# Reading an antibody interface on thioredoxin

The surface this antibody covers is a patchwork of helix, strand and loop, where acidic side chains lie beside a small nonpolar area. It belongs to a thioredoxin from Actinomycetes, and the binder is an Fv, a pair of heavy and light variable domains.

Target sequence: MAPKPVDALTETAFPDRVLAAETPVLIQFWAPWCAPCRMMTPIVEQIAEEQKGHLDVVKVNVDDEPALAIQHGVSSIPAFIVYADGERKEQWVGASPKPVLERTLAAYLR

Starting binder: VH: QVQLVQSGAEVKKPGASVKVSCKAFGYGLTSNLVHWVRQAPGQGLEWVGWIQLKYGITRYAQKFQGRVTMTRDTSISTAYMELSRLRSDDTAVYYCARGHRVRGEREESWGQGTMVTVSS VL: DIQMTQSPSSVSASVGDRVTIACQASQYISGTVNWYQQRPGKAPQLLIYKATILRSGVPSRFSGSGSGTDFTLTINSLQPEDFATYYCQQTLLSPRTFGGGTKLEIK

Predicted structure:
């Protein structure tokens, strides 16, 4: 079966979904006009399903949520941020193959 | 292993306030969040709110907005819940709870509960 | 607010029976459901999180299922220590509402 779509994150939901999360959270900053962002969608959806219980995954449409993008210093997309225990732990820019993304995430998955 | 120890039982008159403490003990404490849950005698569980320990961000159930304040003092590993303008239907056991991880597996510790009795 | 409708409110069963407890959320919640066991006079204990994942040390006779709005807790082959009250809780958004509880009693 295809993985479920990743939930959209809003500024209003950020405290509950990210700061109060009981697992690490991967946030993808994206936009519909961003082809590399769209190429990452199935990769991110697969990781979300595989890591259920160990990682939460959400996405931020930068056109809908410019304040979240500004607050996190996001100037290029796709951009990715890892939060754990309410703290920003990693931030990077650019699409990547699934194994590369998984290697980046490895420290936060268990 | 994480232990949560709460302050002792309280008896209050209507209109008063109560402040319950929740102190954490143990090593490997990774959680940044404390939840407060209450249970009236013979009733189910009712979520009161959470406080995020690092920045002090809070969320409360609507029915407690304006009457509950959650704070923390991280130097002594203690969270607090204060409930004001008490009424008889606030009589309950108040619990604190914290999540944490042990070898990557989610765990959750609960305090022993604090009975707050409000009687006129 | 997301409401969690839990049923039944009580059930009588015998040791060895299979019991299923249901929770229905008032809106889609992406499988962010906890299940708790509470024995009389004790704090609740987490059994299951994210709808399906057993907390370490919870016996395999407990299982959770569901997604979206409909969630279940199943206890296979009841043991004497399983007679307690069970609660579901959604943890997607504040307020992190509980179901009304299910008291599991010896027949």

Every structure and outcome here is computed, and none is measured. Binder residues carry H: for the heavy chain or L: for the light chain, while target residues have no prefix. Numbering is sequential along each chain. Each mutant is built on the running best, initially the starting binder, and compared with it.

## H:G104E

Problem: H:G104, in CDR-H3, only grazes H54 and R110. What's the binding verdict on H:G104E?

Solution: Indifferent, with no real change predicted. The glutamate rests against R110, but the opposite charges form no salt bridge, which may be why the contact adds little. Glycine stays.

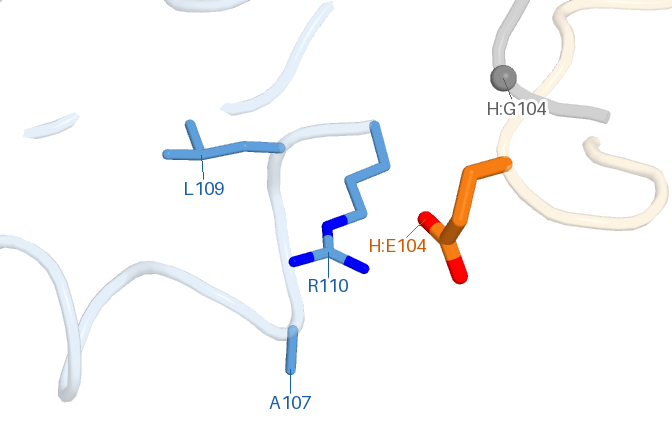
H:G104E near A107, L109 and R110, with the old side chain gray, the new one orange and target residues blue, as in all close-ups. Dashes in these pictures mark polar contacts in a single prediction; the discussion ignores those that don't recur across predictions.

## H:K54Y

Problem: H:K54, in CDR-H2, lies against E87 and forms a salt bridge with it. What does H:K54Y do to affinity?

Solution: Nothing meaningful; predicted affinity holds steady. Tyrosine still contacts E87, and neighboring H:Y55 now meets L19. Either the salt bridge is worth little or the new packing offsets its loss. We keep lysine.

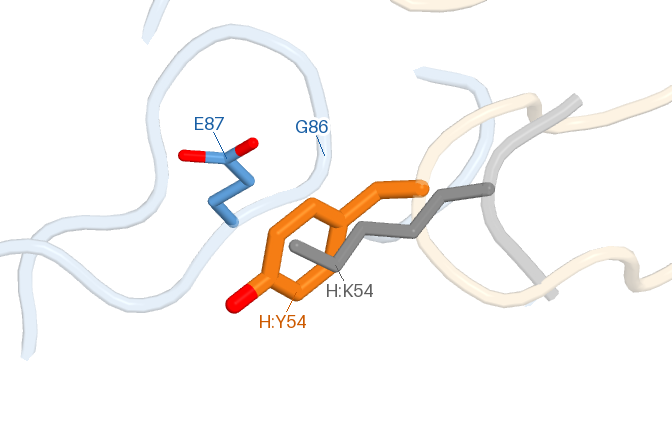
H:K54Y beside G86 and E87.

## H:G99R

Problem: H:G99, in CDR-H3, hardly reaches E22. Where does H:G99R land relative to the running best?

Solution: Below it in predicted binding, so glycine stays. Arginine presses against E22 without forming a salt bridge. Opposite charges look attractive, but the base of this loop may lack room for a long side chain.

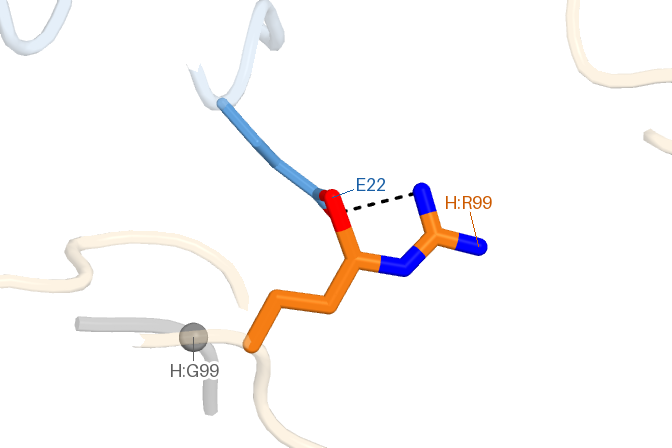
H:G99R next to E22.

## H:I57V and L:I53N

Problem: H:I57, in CDR-H2, brushes L19, and L:I53, in CDR-L2, brushes K52 and G53. What happens to binding with H:I57V and L:I53N?

Solution: It is predicted to stay put, and neither is kept. Valine settles against L19, while asparagine remains peripheral. H:N32 gains a hydrogen bond to E87 and H:Q52 to the G86 backbone, but H:E108 approaches the like-charged E22. These changes may cancel.

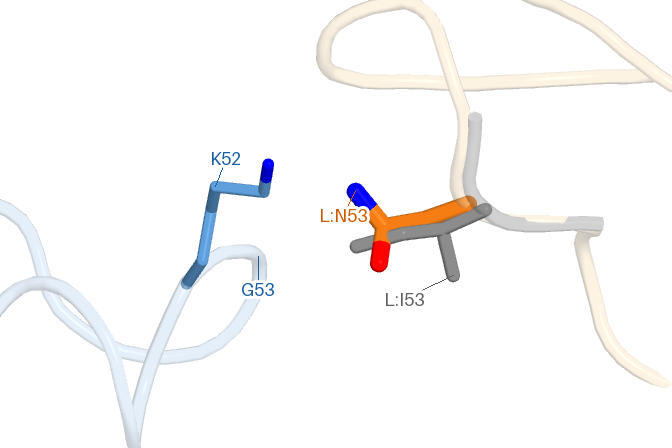
L:I53N beside K52 and G53.

## H:N32Q

Problem: H:N32, in CDR-H1, rests on D85 and hydrogen-bonds to its backbone. Is H:N32Q likely to strengthen binding?

Solution: No, it is predicted to be neutral. The longer amide keeps the contact but loses the hydrogen bond, and H:E108 moves near E22. That bond seems dispensable. The running best is unchanged.

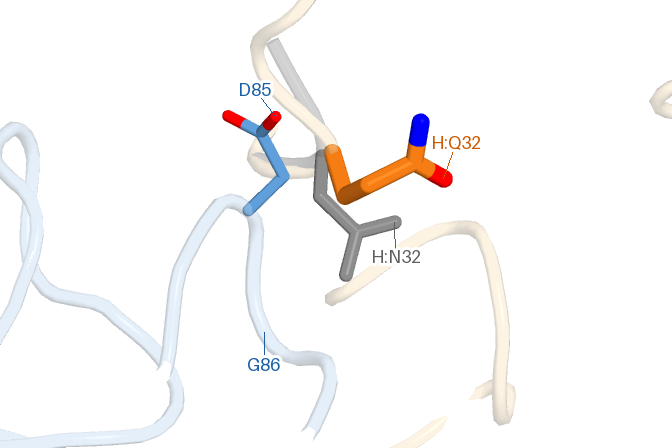
H:N32Q with D85 and G86.

## L:S94R

Problem: L:S94, in CDR-L3, hydrogen-bonds to D16 through both backbone and side chain. What's the binding verdict on L:S94R?

Solution: Unfavorable, with far weaker predicted binding, so serine stays. The mutant cannot be placed reliably on the target, leaving its contacts unknown. Arginine plausibly overfills a spot that suits a small hydrogen-bond donor.

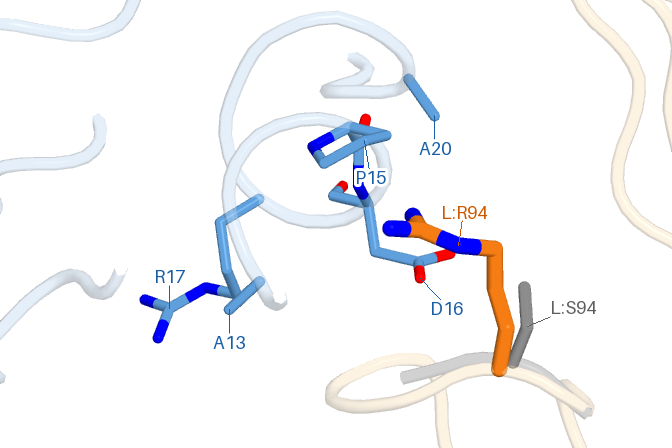
L:S94R overlaid on the earlier complex, among A13, P15, D16, R17 and A20.

## H:R101P

Problem: H:R101, in CDR-H3, hydrogen-bonds to the backbone of E22. What does H:R101P do to affinity?

Solution: It lowers the computed affinity and is dropped. Proline only skims E22 and cannot donate a hydrogen bond. Its ring also restricts the backbone, so a change in loop shape may add to the cost.

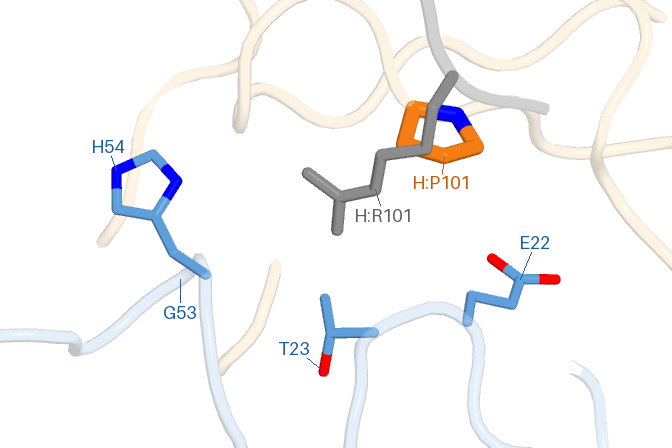
H:R101P near E22, T23, G53 and H54.

## H:G104E and L:R96M

Problem: H:G104 grazes H54 and R110, while L:R96, in CDR-L3, hydrogen-bonds to the A20 backbone. Where does a mutant with H:G104E and L:R96M land?

Solution: On par with the running best in the prediction, and neither is kept. Glutamate meets R110, and methionine trades the hydrogen bond for contact with D16. Since H:G104E alone is neutral, L:R96M appears tolerated too.

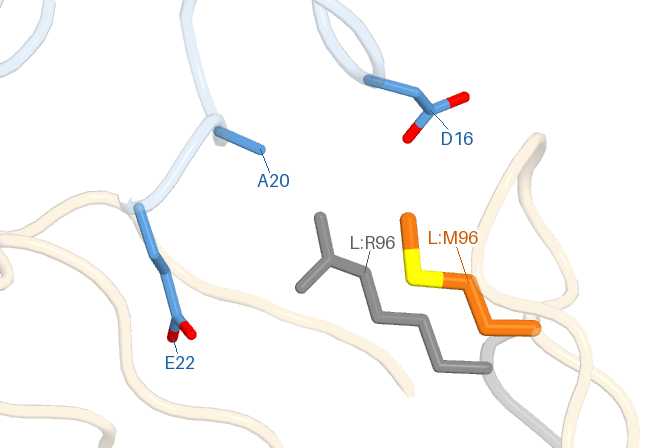
L:R96M among D16, A20 and E22.

## L:S94T

Problem: Return to L:S94 and its hydrogen bonds to D16. L:S94T keeps the hydroxyl and adds a methyl group. What happens to binding?

Solution: Predicted binding decreases sharply, and serine stays. No dependable bound structure emerges. A hydroxyl alone is apparently insufficient: threonine's branch may crowd the site or shift the backbone away from D16.

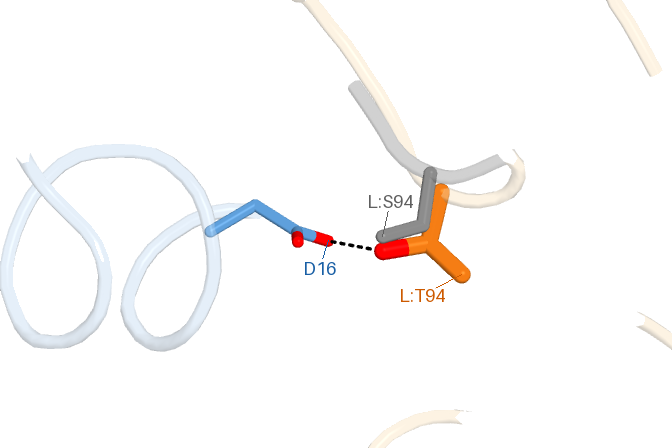
L:S94T with D16.

## H:W50Y

Problem: H:W50, in CDR-H2, covers P15, D16 and A20 and hydrogen-bonds to D16. Is H:W50Y likely to strengthen binding?

Solution: No, it is predicted to weaken it. Tyrosine preserves the hydrogen bond and the A20 contact but loses the packing against P15 and D16, and H:R106 leaves E22. Tryptophan's broader ring probably covers this helix better, and it stays.

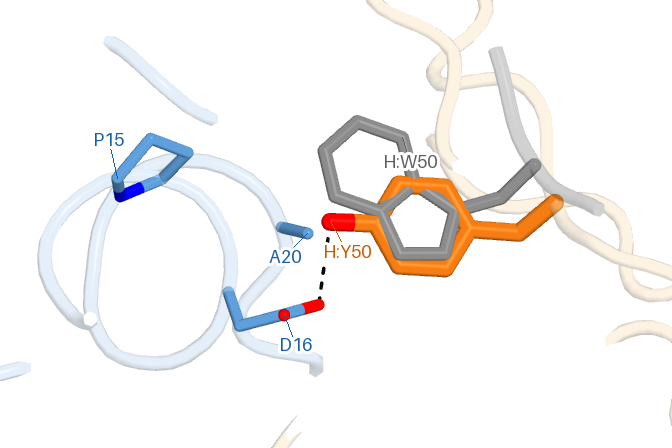
H:W50Y with P15, D16 and A20.

## L:S30D and L:K50N

Problem: L:S30, in CDR-L1, hydrogen-bonds to D7, and L:K50, in CDR-L2, forms a salt bridge with D56. What's the verdict on L:S30D with L:K50N?

Solution: Unfavorable: modelled binding weakens, and both are dropped. Aspartate pairs with K52, asparagine lies against G53, and H:E108 nears E22. The new salt bridge may not repay the lost D7 and D56 interactions, though we cannot blame either substitution alone.

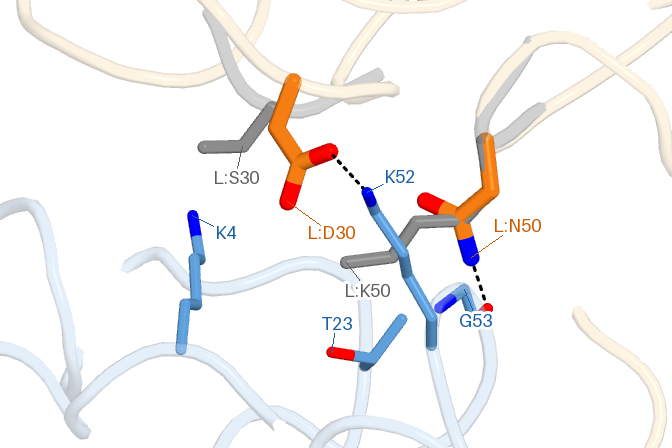
L:K50N and L:S30D near K4, T23, K52 and G53, with the old binder overlaid on the new complex.

## H:Q52H

Problem: H:Q52, in CDR-H2, makes only glancing contact with L19 and G86. What does H:Q52H do to affinity?

Solution: It raises predicted affinity, and this mutant becomes the running best. Histidine sits against L19 and hydrogen-bonds to the G86 backbone. Nearby, H:Y55 reaches L19, and H:N32 contacts and hydrogen-bonds to E87, while L:S30 loses its bond to D7. A flat ring with polar nitrogens seems well suited to a leucine beside an available backbone group.

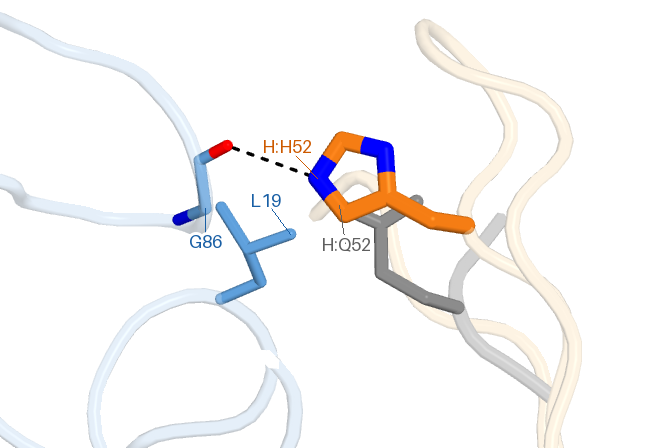
H:Q52H beside L19 and G86.

## H:H52M and H:R59N

Problem: H:H52 now engages L19 and G86, and H:R59, also in CDR-H2, leans on P15. Where does a mutant with H:H52M and H:R59N land?

Solution: Below the running best in predicted binding, so neither is kept. Methionine touches G86 without a hydrogen bond, and asparagine only brushes D16. H:N32 loses E87, and H:W50 its packing against D16. Salt bridges from H:K54 to E87 and L:R96 to D16, plus the restored bond from L:S30 to D7, apparently fail to compensate. Losing histidine is a plausible cause, but H:R59N may contribute.

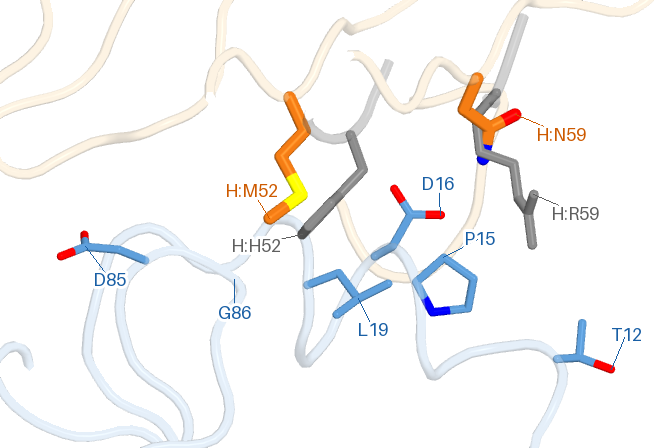
H:H52M and H:R59N with T12, P15, D16, L19, D85 and G86.

## L:T91V and L:S94Y

Problem: In CDR-L3, L:T91 touches and hydrogen-bonds to E22, while L:S94 bonds to D16. What happens to binding with L:T91V and L:S94Y?

Solution: Computed binding falls steeply, and both are dropped. Valine touches E22 without the hydrogen bond. Tyrosine lies across D16 and A20, bonding to the A20 backbone instead of D16. H:W50 loses its hold on D16, and H:R59 leaves P15 to pair with that aspartate. Disruption by a larger residue fits the other L:S94 mutants, although L:T91V may share the cost.

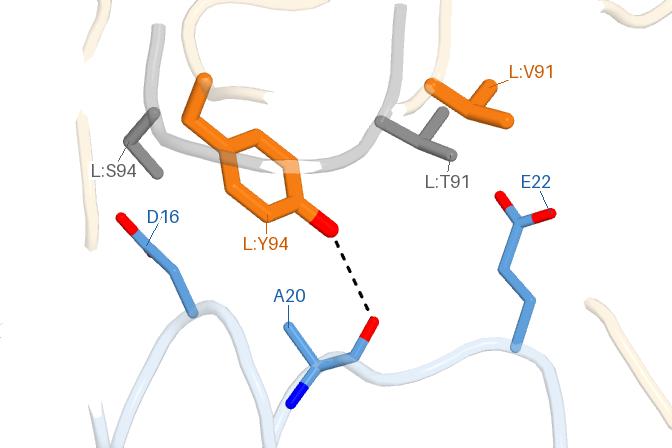
L:S94Y and L:T91V with D16, A20 and E22.

## H:E105R and L:G31N

Problem: Neither H:E105, in CDR-H3, nor L:G31, in CDR-L1, touches the target consistently. Are H:E105R and L:G31N together likely to strengthen binding?

Solution: Yes, the prediction is stronger binding, and both join the running best. Arginine makes no lasting contact, and asparagine just reaches K52 and G53. H:K54 gains a salt bridge to E87, while H:E108 nears E22. These contacts explain little. Reversing a negative charge may help near an acidic surface, but neither substitution can be credited alone.

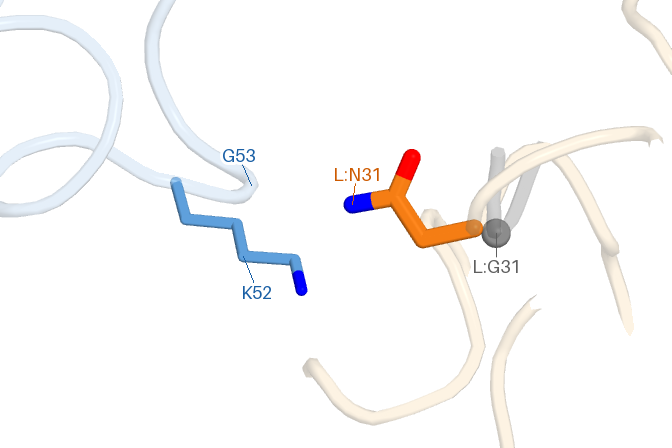
L:G31N near K52 and G53.

## H:G104A

Problem: H:G104 now skims H54, L109 and R110. What's the binding verdict on H:G104A?

Solution: Indifferent in the prediction, so glycine stays. Alanine nestles against L109 and R110, and its backbone hydrogen-bonds to that of R110. As with glutamate, added contact brings no clear gain, perhaps because the end of the target chain is mobile.

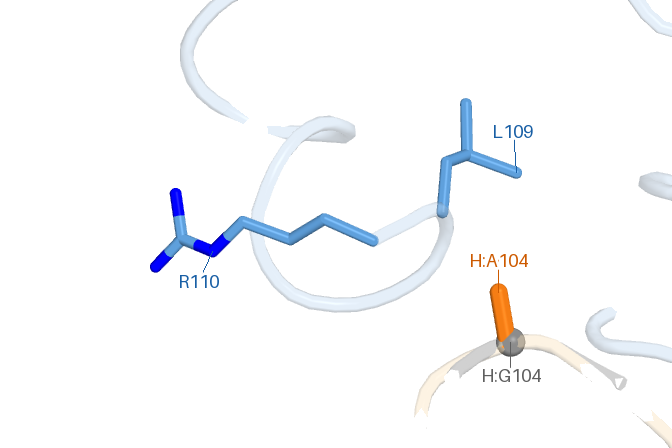
H:G104A beside L109 and R110.

## L:T32H

Problem: L:T32, in CDR-L1, has no persistent contact with the target. What does L:T32H do to affinity?

Solution: It raises predicted affinity and is carried forward. Histidine lightly touches R17 and D56, and H:K54 loses its salt bridge with E87. The larger side chain might fill a gap, but such faint contacts leave the gain unexplained.

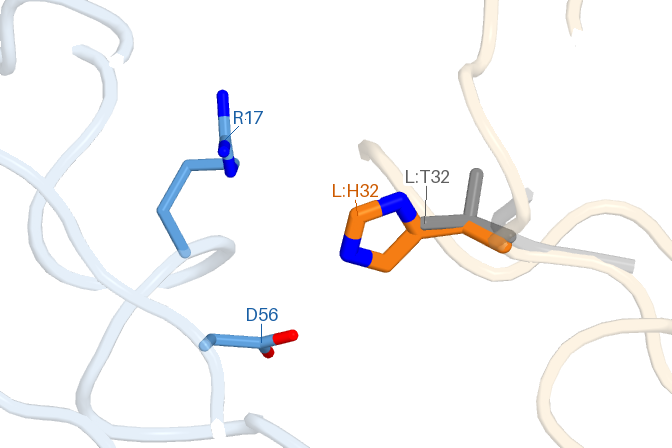
L:T32H near R17 and D56.

## H:Q52H, H:E105R, L:G31N and L:T32H together

The overall best design carries these four substitutions, and its predicted binding is far better than the starting binder's.

Final binder: VH: QVQLVQSGAEVKKPGASVKVSCKAFGYGLTSNLVHWVRQAPGQGLEWVGWIHLKYGITRYAQKFQGRVTMTRDTSISTAYMELSRLRSDDTAVYYCARGHRVRGRREESWGQGTMVTVSS VL: DIQMTQSPSSVSASVGDRVTIACQASQYISNHVNWYQQRPGKAPQLLIYKATILRSGVPSRFSGSGSGTDFTLTINSLQPEDFATYYCQQTLLSPRTFGGGTKLEIK

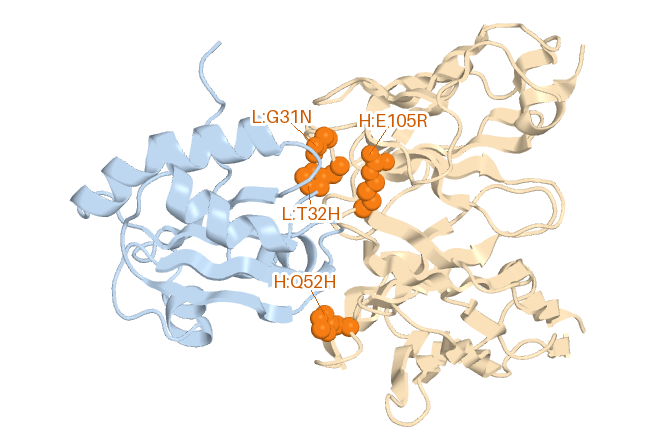
The whole final complex, with the target pale blue, the binder pale orange and side chains that differ from the start as orange spheres.

What, then, does this target want from a binder? Around D16, the predictions favor a small hydrogen-bonding serine at L:S94 and a broad tryptophan at H:W50, spanning P15 to A20. Beside L19 and G86, they favor the polar ring of H:H52, which offers packing and a hydrogen bond together.

The acidic surface appears to suit basic and hydrogen-bonding partners. In the final model, H:R101 pairs with D85, L:K50 with D56, and H:R106 and L:R96 with E22. Yet H:K54 and L:R96 tolerate uncharged replacements in the starting binder, so individual charges differ in importance. At the margins, the predictions favor histidine at L:H32, and arginine at H:R105 together with asparagine at L:N31, while extra contact from H:G104 substitutions earns nothing clear.

Above all, the predictions argue against enlarging L:S94, even by a methyl group. They also disfavor arginine at H:G99, proline at H:R101, tyrosine at H:W50, and the pairs L:S30D with L:K50N and H:H52M with H:R59N.